A minibinder for a hemerythrin family protein

The target was a hemerythrin family protein from Campylobacterales, or possibly one domain of it.

Target sequence: MKLLQWKDAYSMGEIEIDKQHKGLFDLSNEIYKLVEAGVDDNEHFRELFMALNDYSIEHFIYEEMYIQEEGFPGLEEHIGQHLKFNDKLKELCVGIDKETHIKDIGEFVATWLVEHVINEDMKYKKFIETKK

Starting binder, 72 residues: LRRYFERVFPRMELYLRRLFDAVDDATFDRLIAEMYRESADAAAGATTKREVFRAMRKVFRRYLRRFRRLLQ

The predicted pose of the binder on its target:
Amino acid sequence: MKLLQWKDAYSMGEIEIDKQHKGLFDLSNEIYKLVEAGVDDNEHFRELFMALNDYSIEHFIYEEMYIQEEGFPGLEEHIGQHLKFNDKLKELCVGIDKETHIKDIGEFVATWLVEHVINEDMKYKKFIETKK
Amino acid sequence: LRRYFERVFPRMELYLRRLFDAVDDATFDRLIAEMYRESADAAAGATTKREVFRAMRKVFRRYLRRFRRLLQ
């Protein structure tokens, strides 16, 4: 299933980070619902895509500052992953026209979000918990 | 708190530069200078890092829209 369900296991133990992750999940799910409905509404899709892109950047900046303040040794690699995500979104946006593969975009976003939280963000969570 | 502001702002600028690389350097630099001043003003009364970031994020959102309009 492409819909993202928030799970307690995804928590980073930081209220604002978790709020932002949930917000990203919600935007991804709105895109998925639009794709599944088969609605040919490029304007609504563009609005959701732009909202997702903007929110991801705000989130990445906040998260990068958070893990930097905590002294996470993987900071530079983590920043690189965030930049690659936004670069990919920008690349996919260039291809958006009447024949756009919005299904592929939605699948990329949902897959990336869950895998990044489960695999990459969990690394800084474990580091921070070990410091305590 | 001044050190925190000075670390956040270049990160915001980095993301804007990458997202809006089609905007000419002179226009980009002018808007970034405006954003810096507005961000500093917005954060002036803040007493925590969270308050500083929150103030800067509001300004950042306005500038995301301004840059996007330039490319419309």

The site was helical. On the target, Ile57, Phe60, Ile61, Met65 and Leu83 formed a hydrophobic patch among the acidic Asp54, Glu58, Glu64, Glu69 and Asp87. The binder faced it with its first and third helices. All structures and effects on binding were computed, not measured. Each variant was compared with the baseline, the best design up to that point, and all mutations were in the binder.

The first variant was Val8Ala + Tyr36Arg. Val8 had rested against target Met65, while Tyr36, on the second helix, had no lasting target contact. There was reason to expect stronger binding, and this became the baseline. Ala8 still touched Met65, and Arg36 made no steady contact. Added positive charge may have suited the acidic site, but the contacts did not explain the gain.

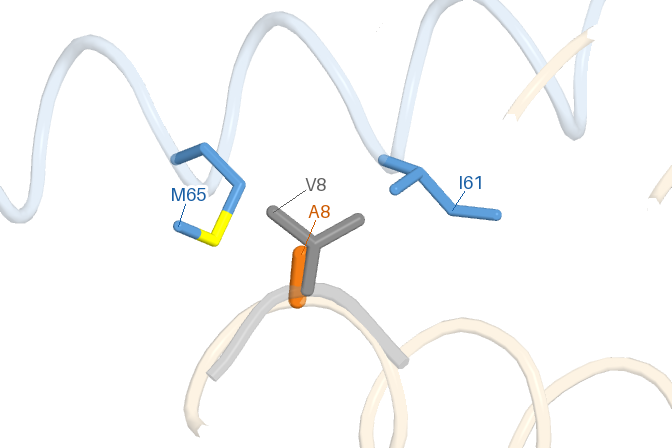
Val8Ala near target Ile61 and Met65, with the old side chain gray, the new one orange and target residues blue. These views use one predicted model apiece and draw its polar contacts as dashes; the description keeps to bonds found in a majority of the models.

Next came Tyr15Arg + Leu19Gln. Tyr15, on the first helix, had packed against target Ile57, Phe60, Ile61, Glu64 and Leu83 and hydrogen-bonded to Glu64. Leu19 had a backbone hydrogen bond to target Lys90. The variant was predicted to bind about as avidly as the baseline. Arg15 kept much of the packing, adding a salt bridge to Glu64 and a hydrogen bond to Asn86, while Gln19 reached target Asn53 and Ile57. Arginine's long stem and charged tip could plausibly replace both ring and hydroxyl.

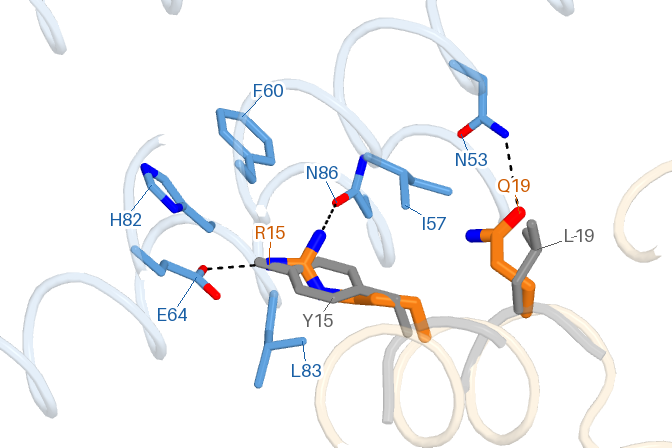
Tyr15Arg + Leu19Gln with target Asn53, Ile57, Glu64 and Asn86.

Tyr15Phe + Asp21Leu removed the hydroxyl bonded to target Glu64 and a loop carboxylate paired with target Lys90. The modelled complex formed far less readily. Phe15 retained target Ile57, Ile61 and Leu83 but lost Phe60 and Glu64, Leu21 found no partner, and neighboring first-helix contacts dropped away. Either missing polar link could have been responsible.

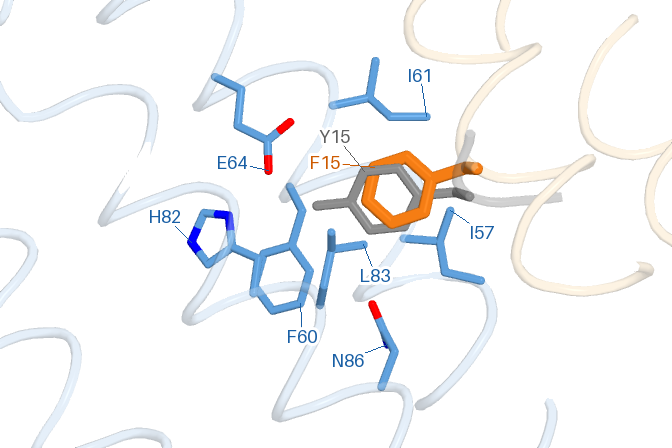
Tyr15Phe with target Ile57, Phe60, Ile61, Glu64 and Leu83.

In Ala8Leu + Leu64Arg, the outgoing alanine had touched target Met65, and the third-helix leucine had lain against target Asp54. Binding was predicted to strengthen, and both mutations entered the baseline. Leu8 offered Met65 a larger nonpolar surface, and Arg64 formed salt bridges with target Asp54 and Glu58. A cation seemed a better neighbor for two carboxylates than leucine, though either mutation could have contributed.

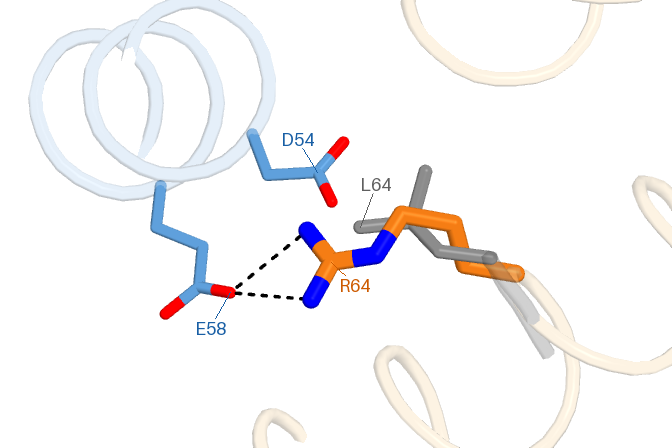
Leu64Arg with target Asp54 and Glu58.

Tyr15Arg + Asp21Gly replaced the tyrosine on the hydrophobic patch and the aspartate paired with target Lys90. Expected avidity stayed near the baseline's. Arg15 again bonded to target Glu64 and Asn86, while Gly21 made no steady contact. The loop salt bridge therefore looked dispensable, at least alongside Arg15, which cast suspicion on Tyr15Phe in the earlier loss.

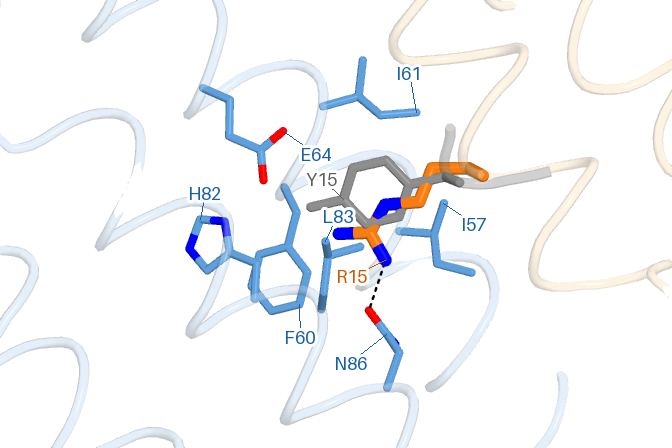
Tyr15Arg with target Ile57, Ile61, Glu64, Leu83 and Asn86.

Phe53Ser + Arg68Tyr altered the third helix, where Phe53 had packed against target Ile61 and Tyr62, and Arg68 had touched target Met50 and paired with Asp54. The complex was predicted to form about as readily. Ser53 lost contact, and binder Arg64 lost its bridge to Asp54, but Tyr68 hydrogen-bonded to that aspartate. The new bond may have compensated, or the lost contacts may have mattered little.

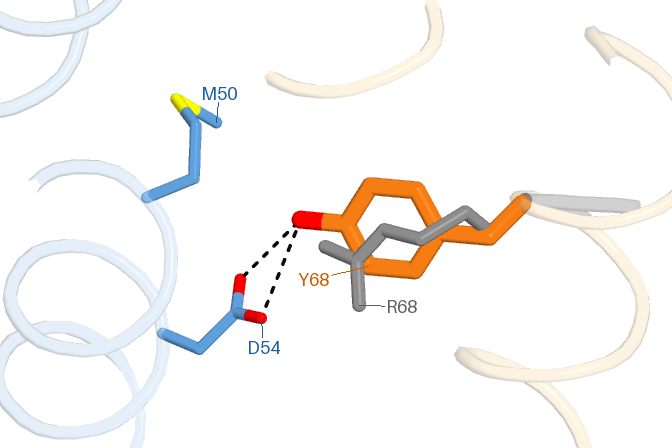
Arg68Tyr with target Met50 and Asp54.

Arg57Ala + Arg64His removed one arginine that only grazed target Glu58 and another that bridged target Asp54 and Glu58. The calculations pointed to weaker binding. Ala57 remained marginal, and His64 touched Asp54 without either salt bridge. Histidine, shorter and mostly uncharged, was probably a poor substitute between two acids.

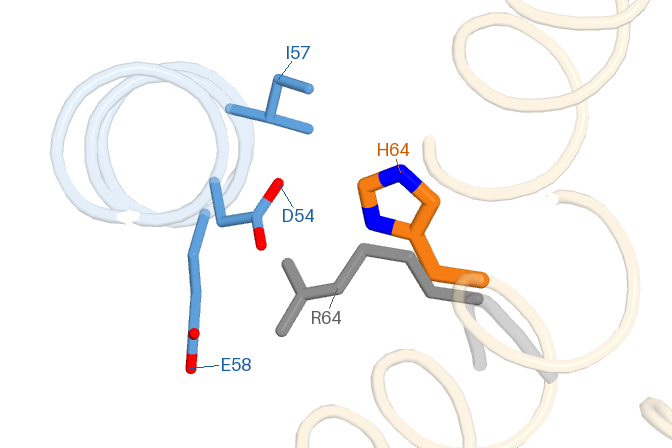
Arg64His with target Asp54, Ile57 and Glu58.

Arg18Lys + Arg57Ala again removed the arginine near target Glu58. Arg18, on the first helix, had touched target Leu83, paired with Asp87 and made a backbone hydrogen bond to Lys90. Predicted avidity matched the baseline's closely. Lys18 kept only the Asp87 salt bridge, suggesting that its charge sufficed. Ala57 had no steady contact, and its tolerance here implicated Arg64His in the preceding loss.

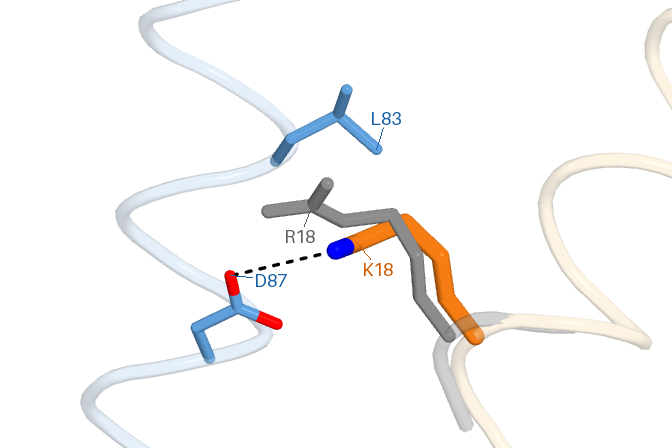
Arg18Lys with target Leu83 and Asp87.

Arg18Tyr + Arg68Asn replaced the arginines paired with target Asp87 and Asp54, respectively. The modelled complex formed much less readily. Tyr18 lay against Leu83 and Asp87 without a salt bridge, and Asn68 no longer held the target. Losing charge pairs at both ends of the site was a likely cause, although their shares could not be separated.

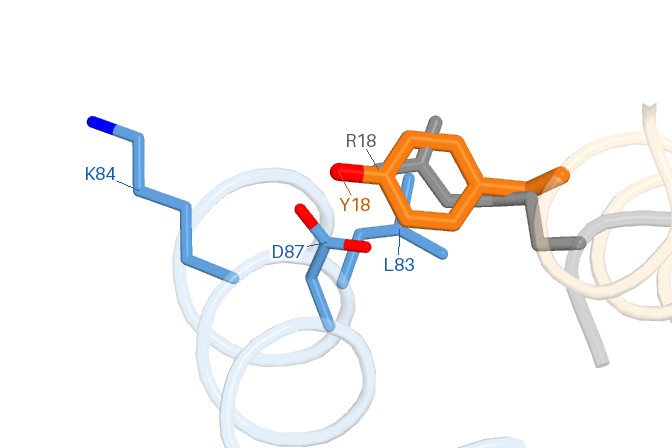
Arg18Tyr with target Leu83, Lys84 and Asp87.

Arg7Lys + Leu14Lys changed the first helix, where Arg7 had touched target Met65 and paired with Glu69, and Leu14 had met target Leu83. Binding was expected to be neither stronger nor weaker. Lys7 reproduced both interactions, whereas Lys14 merely brushed target Ile79. Either cation apparently served at position 7, and the Leu14 contact seemed minor.

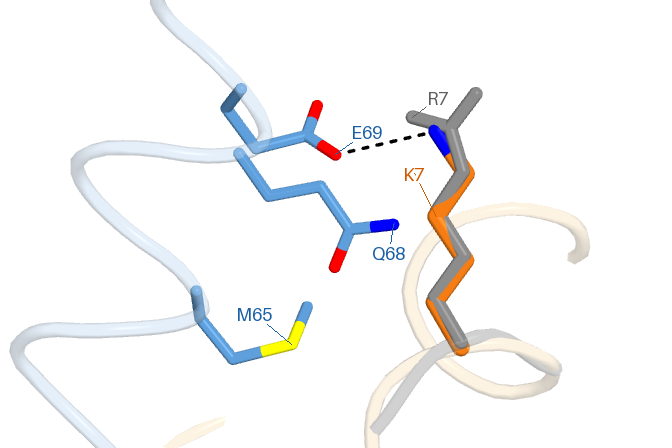
Arg7Lys with target Met65, Gln68 and Glu69.

Tyr15Arg + Leu31Ile changed the tyrosine bonded to target Glu64 and a second-helix leucine with no regular target contact. The variant was predicted to bind as avidly as the baseline. Ile31 stayed out of the interface, and Arg15 touched all four of tyrosine's hydrophobic partners while bonding to Glu64 and Asn86. With so mild a companion mutation, this was the clearest sign that arginine could stand in for tyrosine.

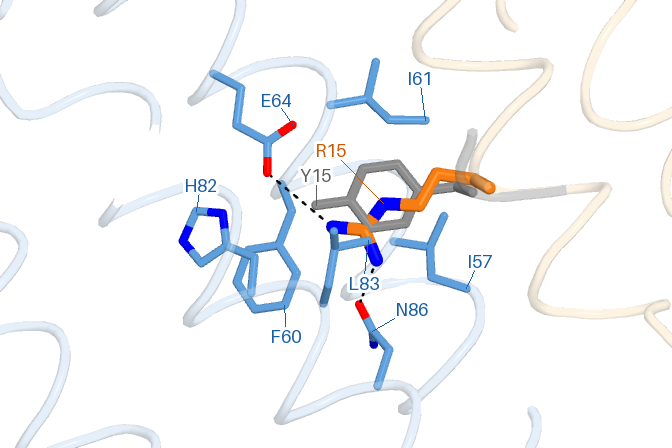
Tyr15Arg with target Ile57, Phe60, Ile61, Glu64, Leu83 and Asn86.

Asp21His + Arg68Glu altered the salt-bridge partners of target Lys90 and Asp54, respectively. The complex was expected to form less readily. His21 made no lasting contact, and Glu68 put a negative charge beside Asp54. Since Asp21 had been replaced before without evident cost, repulsion was the likelier explanation.

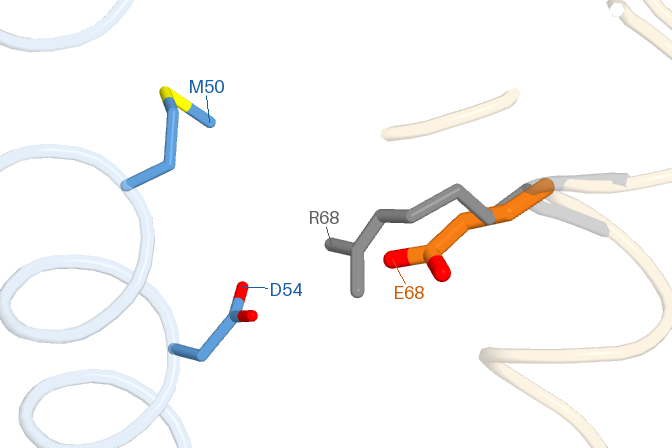
Arg68Glu with target Met50 and Asp54.

Tyr15Phe + Arg68Met removed the hydroxyl bonded to target Glu64 and the arginine that met target Met50 and Asp54. There was reason to expect far weaker binding. Phe15 again lost target Phe60 and Glu64, and Met68 engaged nothing steadily. Two large drops with phenylalanine suggested that Glu64 needed a polar partner, though Tyr15Phe was never tried alone.

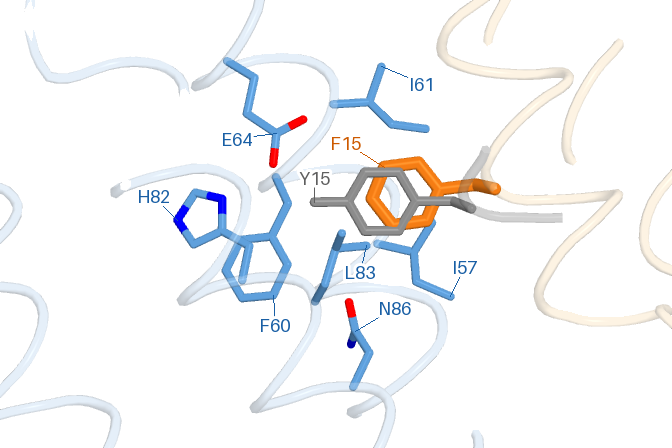
Tyr15Phe with target Phe60, Ile61, Glu64 and Leu83.

In Phe60Tyr + Arg68Ser, the binder's Phe60 had packed against target Ile57 and Ile61, and Arg68 against target Met50 while pairing with Asp54. Modelled avidity remained about level with the baseline's. Tyr60 kept Ile61 and traded Ile57 for Glu58, and Ser68 lost contact. Unless Tyr60 compensated, the Arg68 bridge was expendable, pointing toward Arg18Tyr and Tyr15Phe in the large losses that involved position 68.

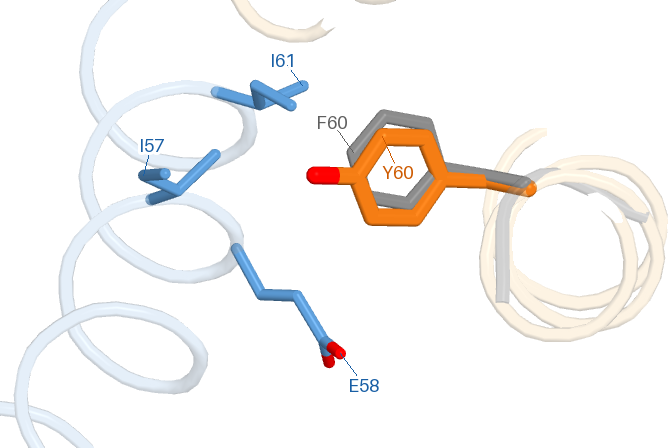
Phe60Tyr with target Ile57, Glu58 and Ile61.

Arg11Leu + Tyr15Arg changed both binder residues bonded to target Glu64. Arg11 had also packed against target Ile61 and Met65 and hydrogen-bonded to Gln68. The complex was predicted to form as readily as before. Leu11 touched only Met65, while Arg15 formed a salt bridge with Glu64, perhaps taking over from Arg11.

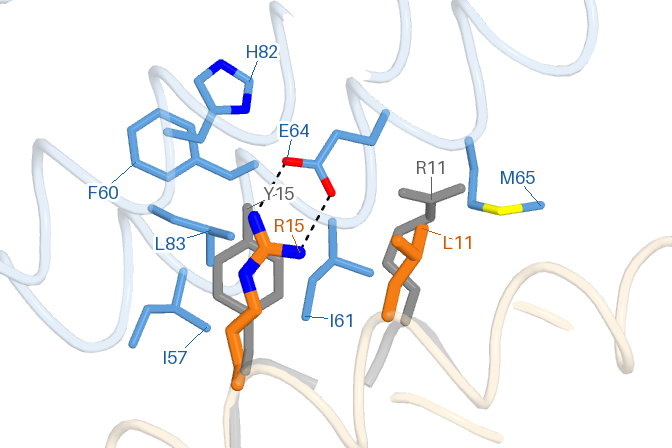
Arg11Leu + Tyr15Arg with target Ile57, Ile61, Glu64, Met65 and Leu83.

Leu8Gln + Arg61Lys replaced the leucine against target Met65 and a third-helix arginine paired with target Glu58. Weaker binding was predicted. Gln8 still touched Met65 and hydrogen-bonded to target Gln68, but binder Arg7 and Arg11 both left Met65, and Lys61 touched Glu58 without a salt bridge. A polar amide may have disturbed the hydrophobic packing, or the lost bridge may have been responsible.

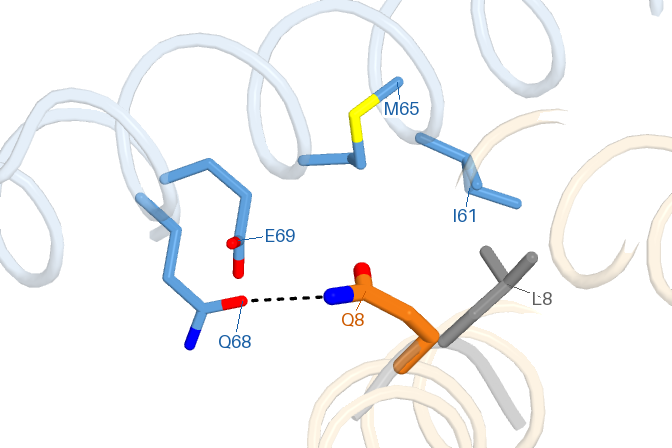
Leu8Gln with target Ile61, Met65, Gln68 and Glu69.

The best design thus remained the baseline set by Ala8Leu + Leu64Arg, carrying Val8Leu + Tyr36Arg + Leu64Arg relative to the start. It was predicted to bind far better than the starting binder, with a confidently modelled interface.

Final sequence: LRRYFERLFPRMELYLRRLFDAVDDATFDRLIAEMRRESADAAAGATTKREVFRAMRKVFRRYRRRFRRLLQ

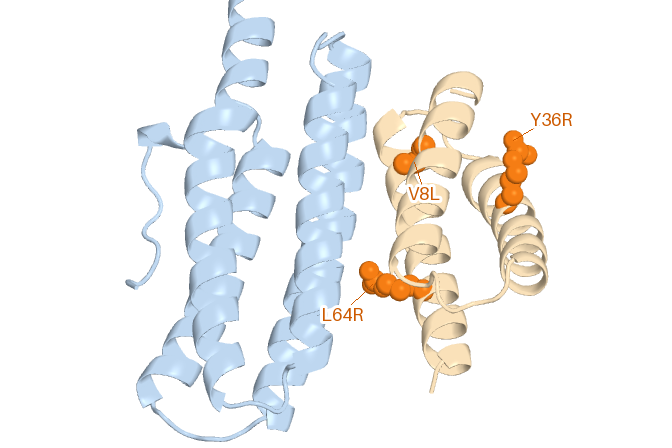
The final complex, with the target pale blue, the binder pale orange and side chains that differ from the start as orange spheres.

The predictions favored a binder that covered the target's hydrophobic patch and met the surrounding acids with positive charge. Binder position 15 was best served by tyrosine or arginine, which combined packing with a polar bond to target Glu64. Position 8 suited a nonpolar residue against target Met65, while binder Met12 and an aromatic ring at 60 covered target Ile61. Around this core, the favored residues were arginine at 64 for target Asp54 and Glu58, arginine at 61 for Glu58, and either arginine or lysine at 18 for Asp87 and at 7 for Glu69.

Binder positions 11, 14, 19, 21, 31, 53 and 57 each accepted a replacement in at least one pairing, as did 68 with serine or tyrosine. Because mutations always came in pairs, these assignments remained inferences. The predictions argued most against phenylalanine at 15 and tyrosine at 18, and also against histidine at 64, an acid at 68, and glutamine at 8 combined with lysine at 61.